# A minibinder against a MaoC family dehydratase, one side chain at a time

A tyrosine near the start of the target chain is the most distinctive residue of this site. Its ring offers a nonpolar face and its hydroxyl can share a hydrogen bond, so it can reward two kinds of partner at once. A lysine comes just before it and a phenylalanine just after. Beside this strand lies a loop of leucine, valine and glycine, which is mostly greasy. The target is a MaoC family dehydratase from Bacteroidota, and the binder is an 81-residue helical minibinder.

Nobody has measured binding here: structures and outcomes alike come from a structure prediction model.

Target: MDKKSIEVGEKYFHQISFSQNDVIKFAELTNDTNPIHLDEEYASKSIFKKTIVPGFLSGAVFSKVFGTLFPGIGTIYLYQEMKFKKPVFVNENYLAEFEVLEIDKIKNRATIYCKLIDLVGTIYIEGKAIVMHPDRIN

Starting design: PSPEQRQIAADFEEMKALLARLEKIAHAKGDEPLLNRGYGSVGRVAEPRGKHSTDDPDDQKILIAAYEQGIGELQEMLAAQ

Predicted complex (target, then binder):
């Protein structure tokens, strides 16, 4: 853990895409078998016109980034809010965007704004997290 | 579409092509820092793109400048490979 402490205003970006196999595995693990995620014929008759990625599967990208990339290994996740603004589709390229809003150096906590966007800046998920890391947040 | 709108569309396509080239190189080398720098350049363009209209002349100037910077950054990354 030789990386310097993160800073207010620091931004981080991560690319993510979801496959239908990811969605199937998520449904198998969680028993979230909503046909809007799994049944193409059912979804084709919906307002979305095709299957959509479960919100908590798409939002899980924030957990991946915090815990493995930024701040990285050793991050403890304390809080997450998410607003699901637009449907996320499989086999599309998205960017997870992060911005450090606040740092509490005494408690080693950061408030991080997070969102899932496409390459033209459309927001699909908008949220905020509080994370702790004794070595990257001080 | 106006000349500015055509430029913005062309810049978007060029940026995507440069990113795809960078991704191929970064994946072949296992170079995650390079990949993250490339995504940073694209993300910094995507942010103003989401906040500005391609129909407004003042916004067009902002978007063209953002694309030129992002494309330039990706080109420099590729040239260093």
């Amino acid at each position: 853990m030789d990386k310097k402490s993160i800073e207010v205003g620091e931004k981080y970006f991560h690319q993510i895409s979801f496959s239908q196999n990811d969605v199937i595995k998520f449904a198998e693990l969680t028993n979230d078998t909503n046909p809007i995620h799994l049944d193409e014929e059912y979804a084709s008759k919906s307002i979305f016109k095709k299957t959509i990625v479960p919100g908590f599967l798409s939002g899980a990208v924030f957990s991946k980034v915090f815990g493995t990339l930024f701040p990285g290994i050793g991050t403890i996740y304390l809080y997450q809010e998410m607003k699901f603004k637009k449907p996320v589709f499989v086999n599309e390229n998205y960017l997870a965007e992060f911005e450090v809003l606040e740092i509490d150096k005494i408690k080693n906590r950061a408030t991080i704004y997070c969102k899932l966007i496409d390459l033209v800046g459309t927001i699909y998920i908008e949220g905020k997290a509080i994370v702790m890391h004794p070595d990257r947040i001080n | 579409p106006s000349p500015e709108q055509r430029q913005i569309a062309a810049d978007f396509e060029e940026m995507k092509a440069l990113l795809a080239r960078l991704e191929k190189i970064a994946h072949a080398k296992g170079d995650e820092p390079l990949l993250n720098r490339g995504y940073g350049s694209v993300g910094r363009v995507a942010e103003p793109r989401g906040k500005h209209s391609t129909d407004d002349p003042d916004d067009q100037k902002i978007l063209i400048a953002a694309y030129e910077q992002g494309i330039g950054e990706l080109q420099e990354m590729l040239a260093a490979q």

The tyrosine is the target's Y12, between K11 and F13; the loop is L119, V120 and G121. In the starting model, binder helix 1 places F12 on L119 and V120, and K16 on L119. Helix 2 does the rest. N36 touches and hydrogen-bonds Y12, Y39 covers F13, Q15 and L95, and A46 meets L119. E47 forms a salt bridge with K11 but sits near the like-charged E97. R49 lies against V120, and G50 makes a backbone-to-backbone hydrogen bond with it. This design is the first baseline.

## Step 1: K16I, R44F and E47Q

One replacement falls in helix 1 and two in helix 2. Together they send computed binding down sharply, and the baseline stays. K16 had rested on the target's L119, R44 had only grazed F13, and E47 had paired with K11. The model no longer places the binder reliably, so there are no new contacts to read. Neutral Q47 could not keep the salt bridge, but the trio hides which change matters.

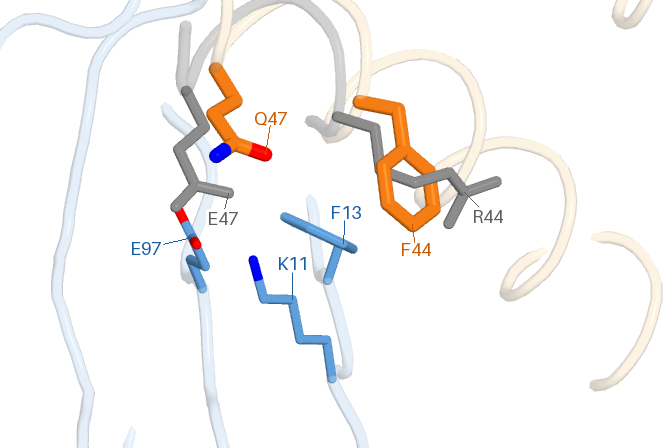
Binder replacements E47Q and R44F near target K11, F13 and E97, with the old side chains gray, the new ones orange and the target's residues blue. These views use one predicted model apiece and draw its polar contacts as dashes; a bond that most other predictions lack is treated as absent in the text.

## Step 2: F12S

This helix 1 replacement lowers computed binding, so F12 stays. The phenylalanine had covered the target's L119 and V120; the serine holds no lasting contact. A new backbone hydrogen bond between binder A46 and target G121 does not make up for it. The likely reason is that a small polar side chain cannot replace a large aromatic one on a greasy patch.

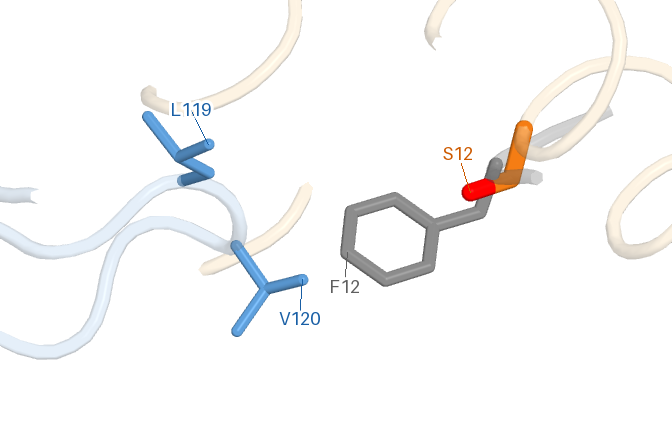
Binder replacement F12S near target L119 and V120.

## Step 3: R49Y

Near the end of helix 2, tyrosine takes the place of arginine, and computed binding falls steeply. The baseline is unchanged. R49 had lain along the target's V120, whereas the variant yields no dependable pose. Tyrosine lacks arginine's positive charge, which may matter, though this result alone cannot separate charge from shape.

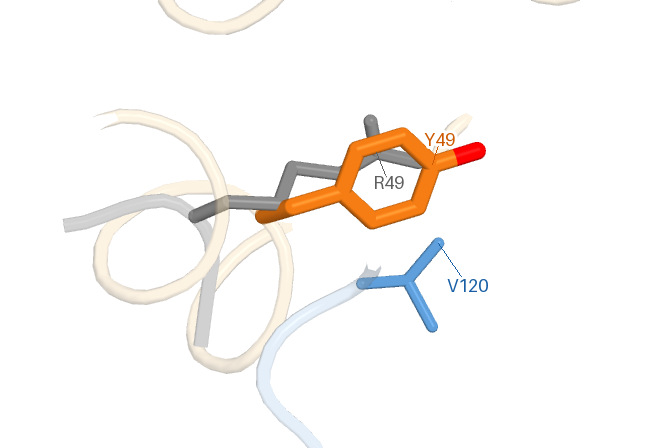
Binder replacement R49Y near target V120.

## Step 4: N36F, A46Y and G50Q

Three larger side chains enter helix 2 together, and computed binding goes down by a wide margin. None is kept. Before, N36 hydrogen-bonded the target's Y12, A46 sat on L119, and G50 bonded backbone to backbone with V120. Afterwards the model finds no trustworthy arrangement. Added bulk is a plausible cause, but the three changes cannot be told apart.

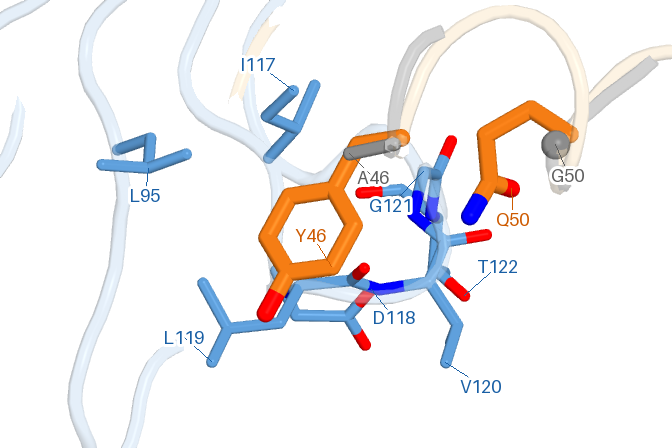
Binder replacements G50Q and A46Y, laid onto the earlier design's pose, near target L119, V120 and G121.

## Step 5: G43A

This replacement in the middle of helix 2 takes computed binding up, and A43 joins the baseline. G43 had only brushed the target's F13 and L95; A43 sits firmly against F13. Its neighbors shift too. E32 now hydrogen-bonds Y12, N36 bonds to the backbone of F13 instead of to Y12, and V42 reaches L119. E47 loses its salt bridge with K11 and also its uneasy closeness to E97. The extra methyl probably helps by giving F13 a nonpolar partner.

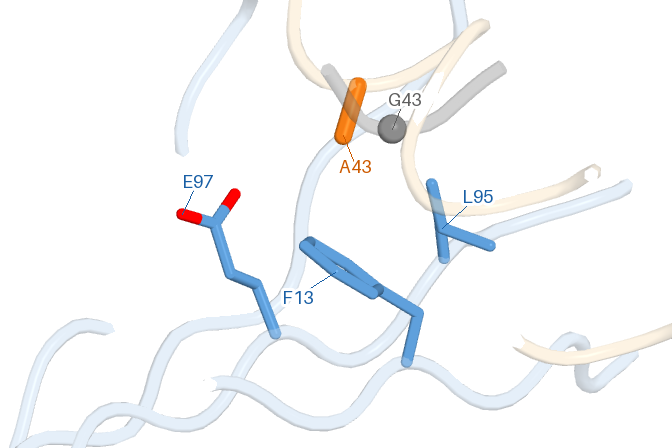
Binder replacement G43A near target F13, L95 and E97.

## Step 6: E32P, Y39F and G40H

All three sit in helix 2, and with them computed binding drops a long way. The baseline holds. E32 had hydrogen-bonded the target's Y12, Y39 had covered F13, Q15 and L95, and G40 had barely met F13. The variant has no reliable pose. Proline's side chain cannot supply the hydrogen bond E32 made, which may contribute, but the shares of the three remain unknown.

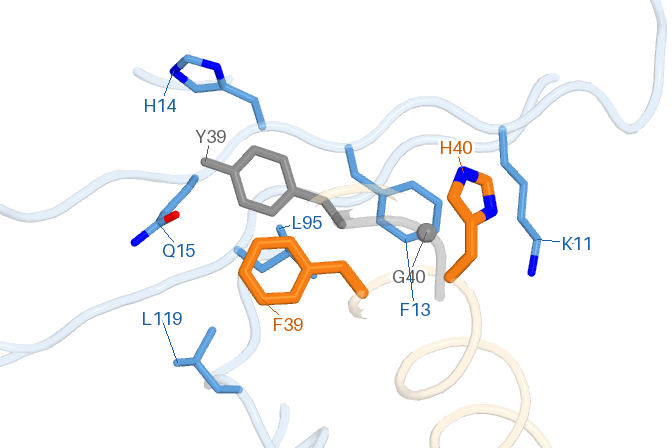
Binder replacements Y39F and G40H near target F13, Q15 and L95.

## Step 7: N36L, G40F and A46S

Another helix 2 trio, another large fall in computed binding; nothing is carried forward. N36 had touched the target's Y12 and hydrogen-bonded the backbone of F13, G40 had skimmed F13, and A46 had rested on L119. The model cannot settle the new complex. Leucine has no polar group to keep N36's hydrogen bond, a possible factor that the other two changes obscure.

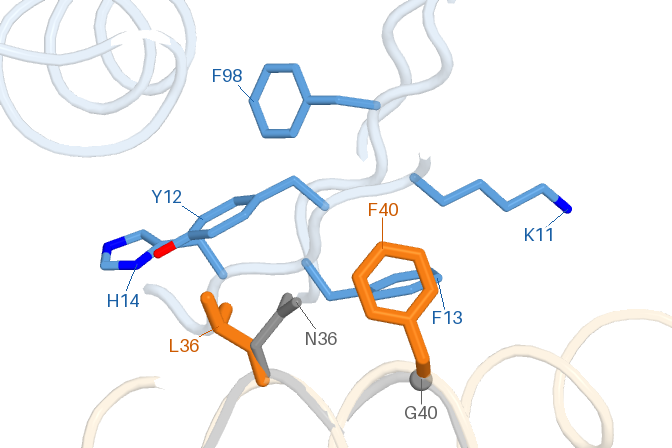
Binder replacements N36L and G40F, laid onto the earlier design's pose, near target Y12 and F13.

## Step 8: D11Y

A tyrosine replaces an acid in helix 1, and computed binding stays about level. The baseline keeps D11. Neither side chain has a steady contact with the target, which fits the lack of effect.

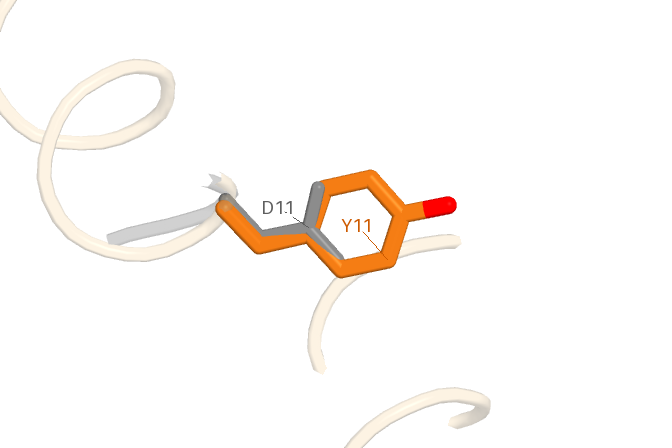
Binder replacement D11Y, with no target residue close enough to be drawn.

## Step 9: N36Q

Here helix 2 swaps one amide side chain for a longer one. Computed binding goes up, and Q36 enters the baseline. The listed contacts are the same before and after: each residue touches the target's Y12 and hydrogen-bonds the backbone of F13. Glutamine's extra length may suit the spot, but the contacts themselves do not explain the gain.

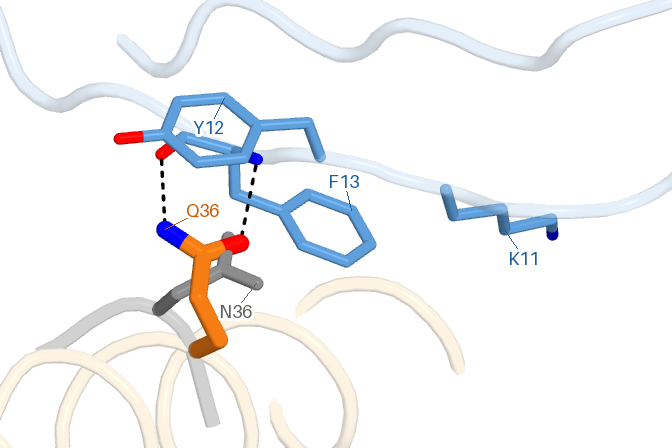
Binder replacement N36Q near target K11, Y12 and F13.

## Step 10: M15I

In helix 1, isoleucine for methionine brings computed binding down, and M15 is retained. The methionine had a slight contact with the target's L119; the isoleucine has none that lasts. Both are nonpolar, so the difference may lie in methionine's longer reach.

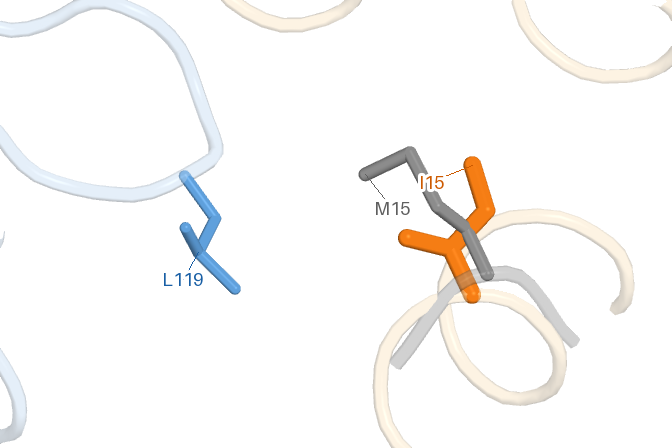
Binder replacement M15I near target L119.

## Step 11: R49K

Lysine keeps the positive charge at this helix 2 position, yet computed binding plunges. R49 remains in the baseline. The arginine's contact with the target's V120 disappears, and so does the neighboring backbone hydrogen bond from G50 to V120. Charge alone evidently does not satisfy the model here; arginine's larger side chain may be what holds the contact.

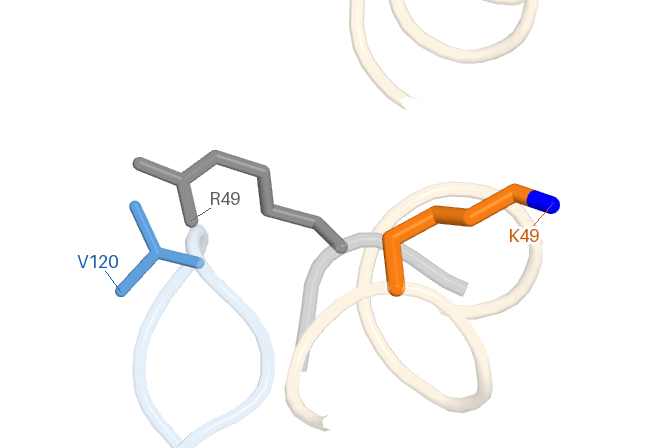
Binder replacement R49K near target V120.

## Step 12: E47D

Shortening this helix 2 acid reduces computed binding, so E47 stays. In the current baseline E47 has no steady contact with the target, while D47 just grazes K115. An acid near a lysine should be agreeable, so the contacts leave the loss unexplained.

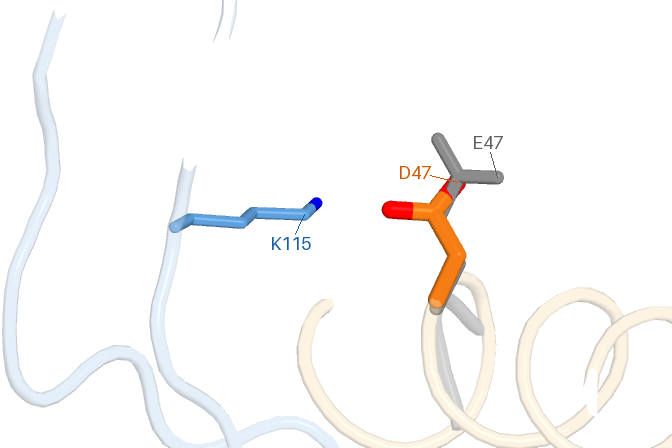
Binder replacement E47D near target K115.

## Step 13: Y39M

Methionine replaces the tyrosine at the center of helix 2, and computed binding falls heavily. Y39 is kept. M39 still meets the target's F13, Q15 and L95, and even adds H14. The number of neighbors is therefore not the issue; losing the aromatic ring and its hydroxyl is the more likely cost.

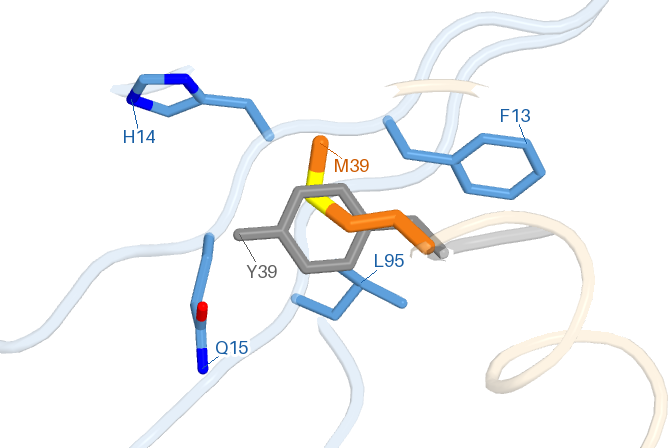
Binder replacement Y39M near target F13, H14, Q15 and L95.

## Step 14: H27R, R44K and E47D

With one replacement in helix 1 and two in helix 2, computed binding sinks far below the baseline, which stands. None of the original residues had a steady target contact, and the only new one is a faint touch of R27 on Q15. E47D alone already costs something, though less than this. The contacts do not account for the rest.

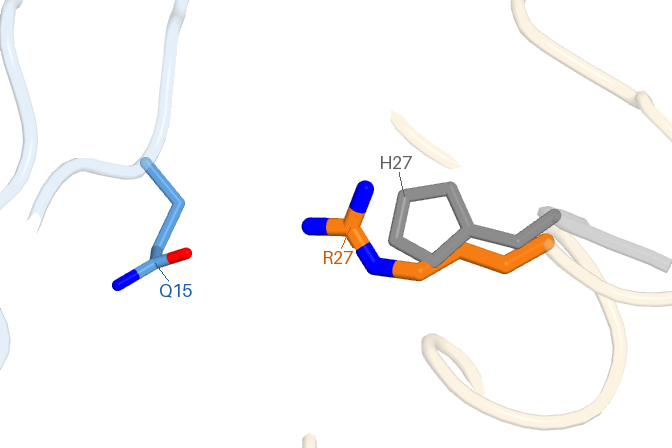
Binder replacement H27R near target Q15.

## Step 15: H52F

This loop replacement leaves computed binding essentially where it was, and H52 stays. Neither the histidine nor the phenylalanine steadily meets the target, so a neutral result is unsurprising.

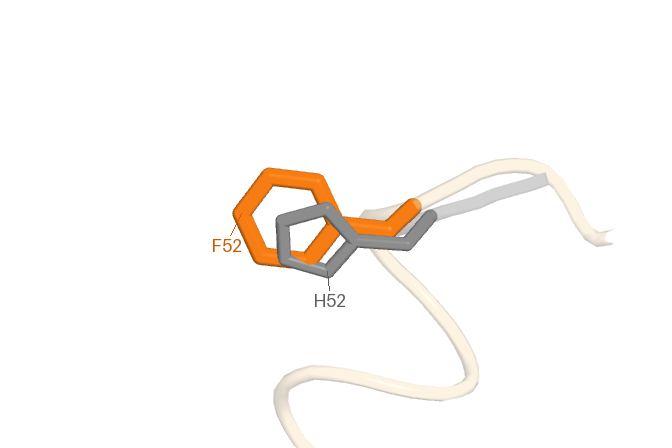
Binder replacement H52F, with no target residue close enough to be drawn.

## Step 16: Q36M

Methionine for glutamine in helix 2 drives computed binding down hard, and Q36 remains. M36 touches the target's Y12 and F13, and E32 now lies against Y12 as well. What vanishes is the side-chain hydrogen bond to the backbone of F13. Methionine cannot make up for that polar link, which probably explains the loss despite the added nonpolar contact.

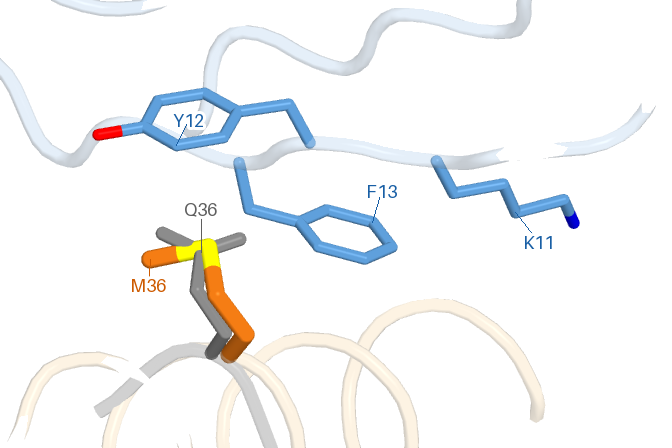
Binder replacement Q36M near target K11, Y12 and F13.

## Step 17: P48T, G50S and G72A

Two replacements near the end of helix 2 and one in helix 3 together lift computed binding, and all three are carried forward. G50's backbone hydrogen bond to the target's V120 gives way to a contact between S50 and G121, while A46 gains V120. Positions 48 and 72 have no steady target contact before or after. The new contacts near the loop may help, but no single replacement can claim the gain.

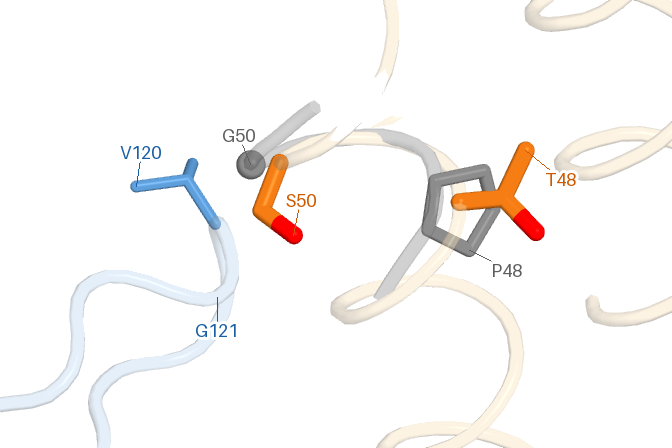
Binder replacements G50S and P48T near target V120 and G121.

## The final design

The last baseline is the best design overall. It carries N36Q, G43A, P48T, G50S and G72A, and its computed binding is far above the start. The model is confident of this interface.

Final design: PSPEQRQIAADFEEMKALLARLEKIAHAKGDEPLLQRGYGSVARVAETRSKHSTDDPDDQKILIAAYEQGIAELQEMLAAQ

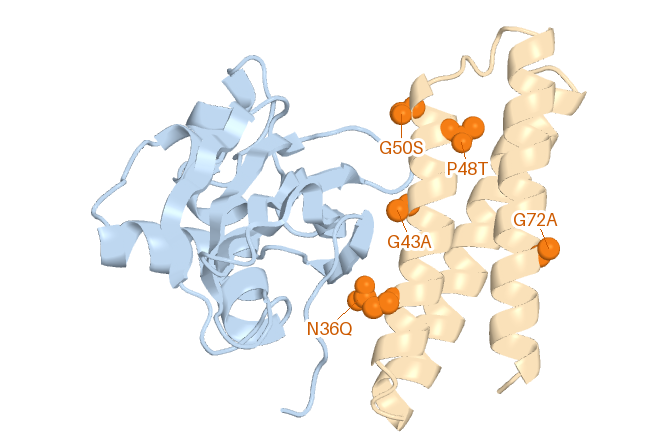
The whole final complex, with the target pale blue, the binder pale orange and the side chains that differ from the start shown as orange spheres.

## What this target asks of a binder

The predictions favor a polar side chain at binder position 36, able to touch the target's Y12 and hydrogen-bond the backbone of F13. Glutamine does better than asparagine, and methionine alone is costly. E32 adds a second polar partner for Y12.

Around F13, they favor tyrosine at 39 over methionine, and a small nonpolar alanine at 43 over glycine. Phenylalanine at 39 was tried only in company, so the value of the hydroxyl is open.

The loop of L119 and V120 wants nonpolar cover: phenylalanine at 12 rather than serine, and methionine at 15 rather than isoleucine. V42 and A46 add to it. Arginine at 49 looks hard to replace, since tyrosine and lysine each fail alone. Serine at 50 is compatible with a better design, but its own effect is not isolated.

It seems wise to avoid trading polar groups for grease beside Y12, and to avoid shortening E47, even though the contacts do not say why. Changes at K16, G40 and A46 were tested only in groups that did poorly, so caution there is reasonable but unproven. Positions 11 and 52, away from the target, tolerated the single changes tried.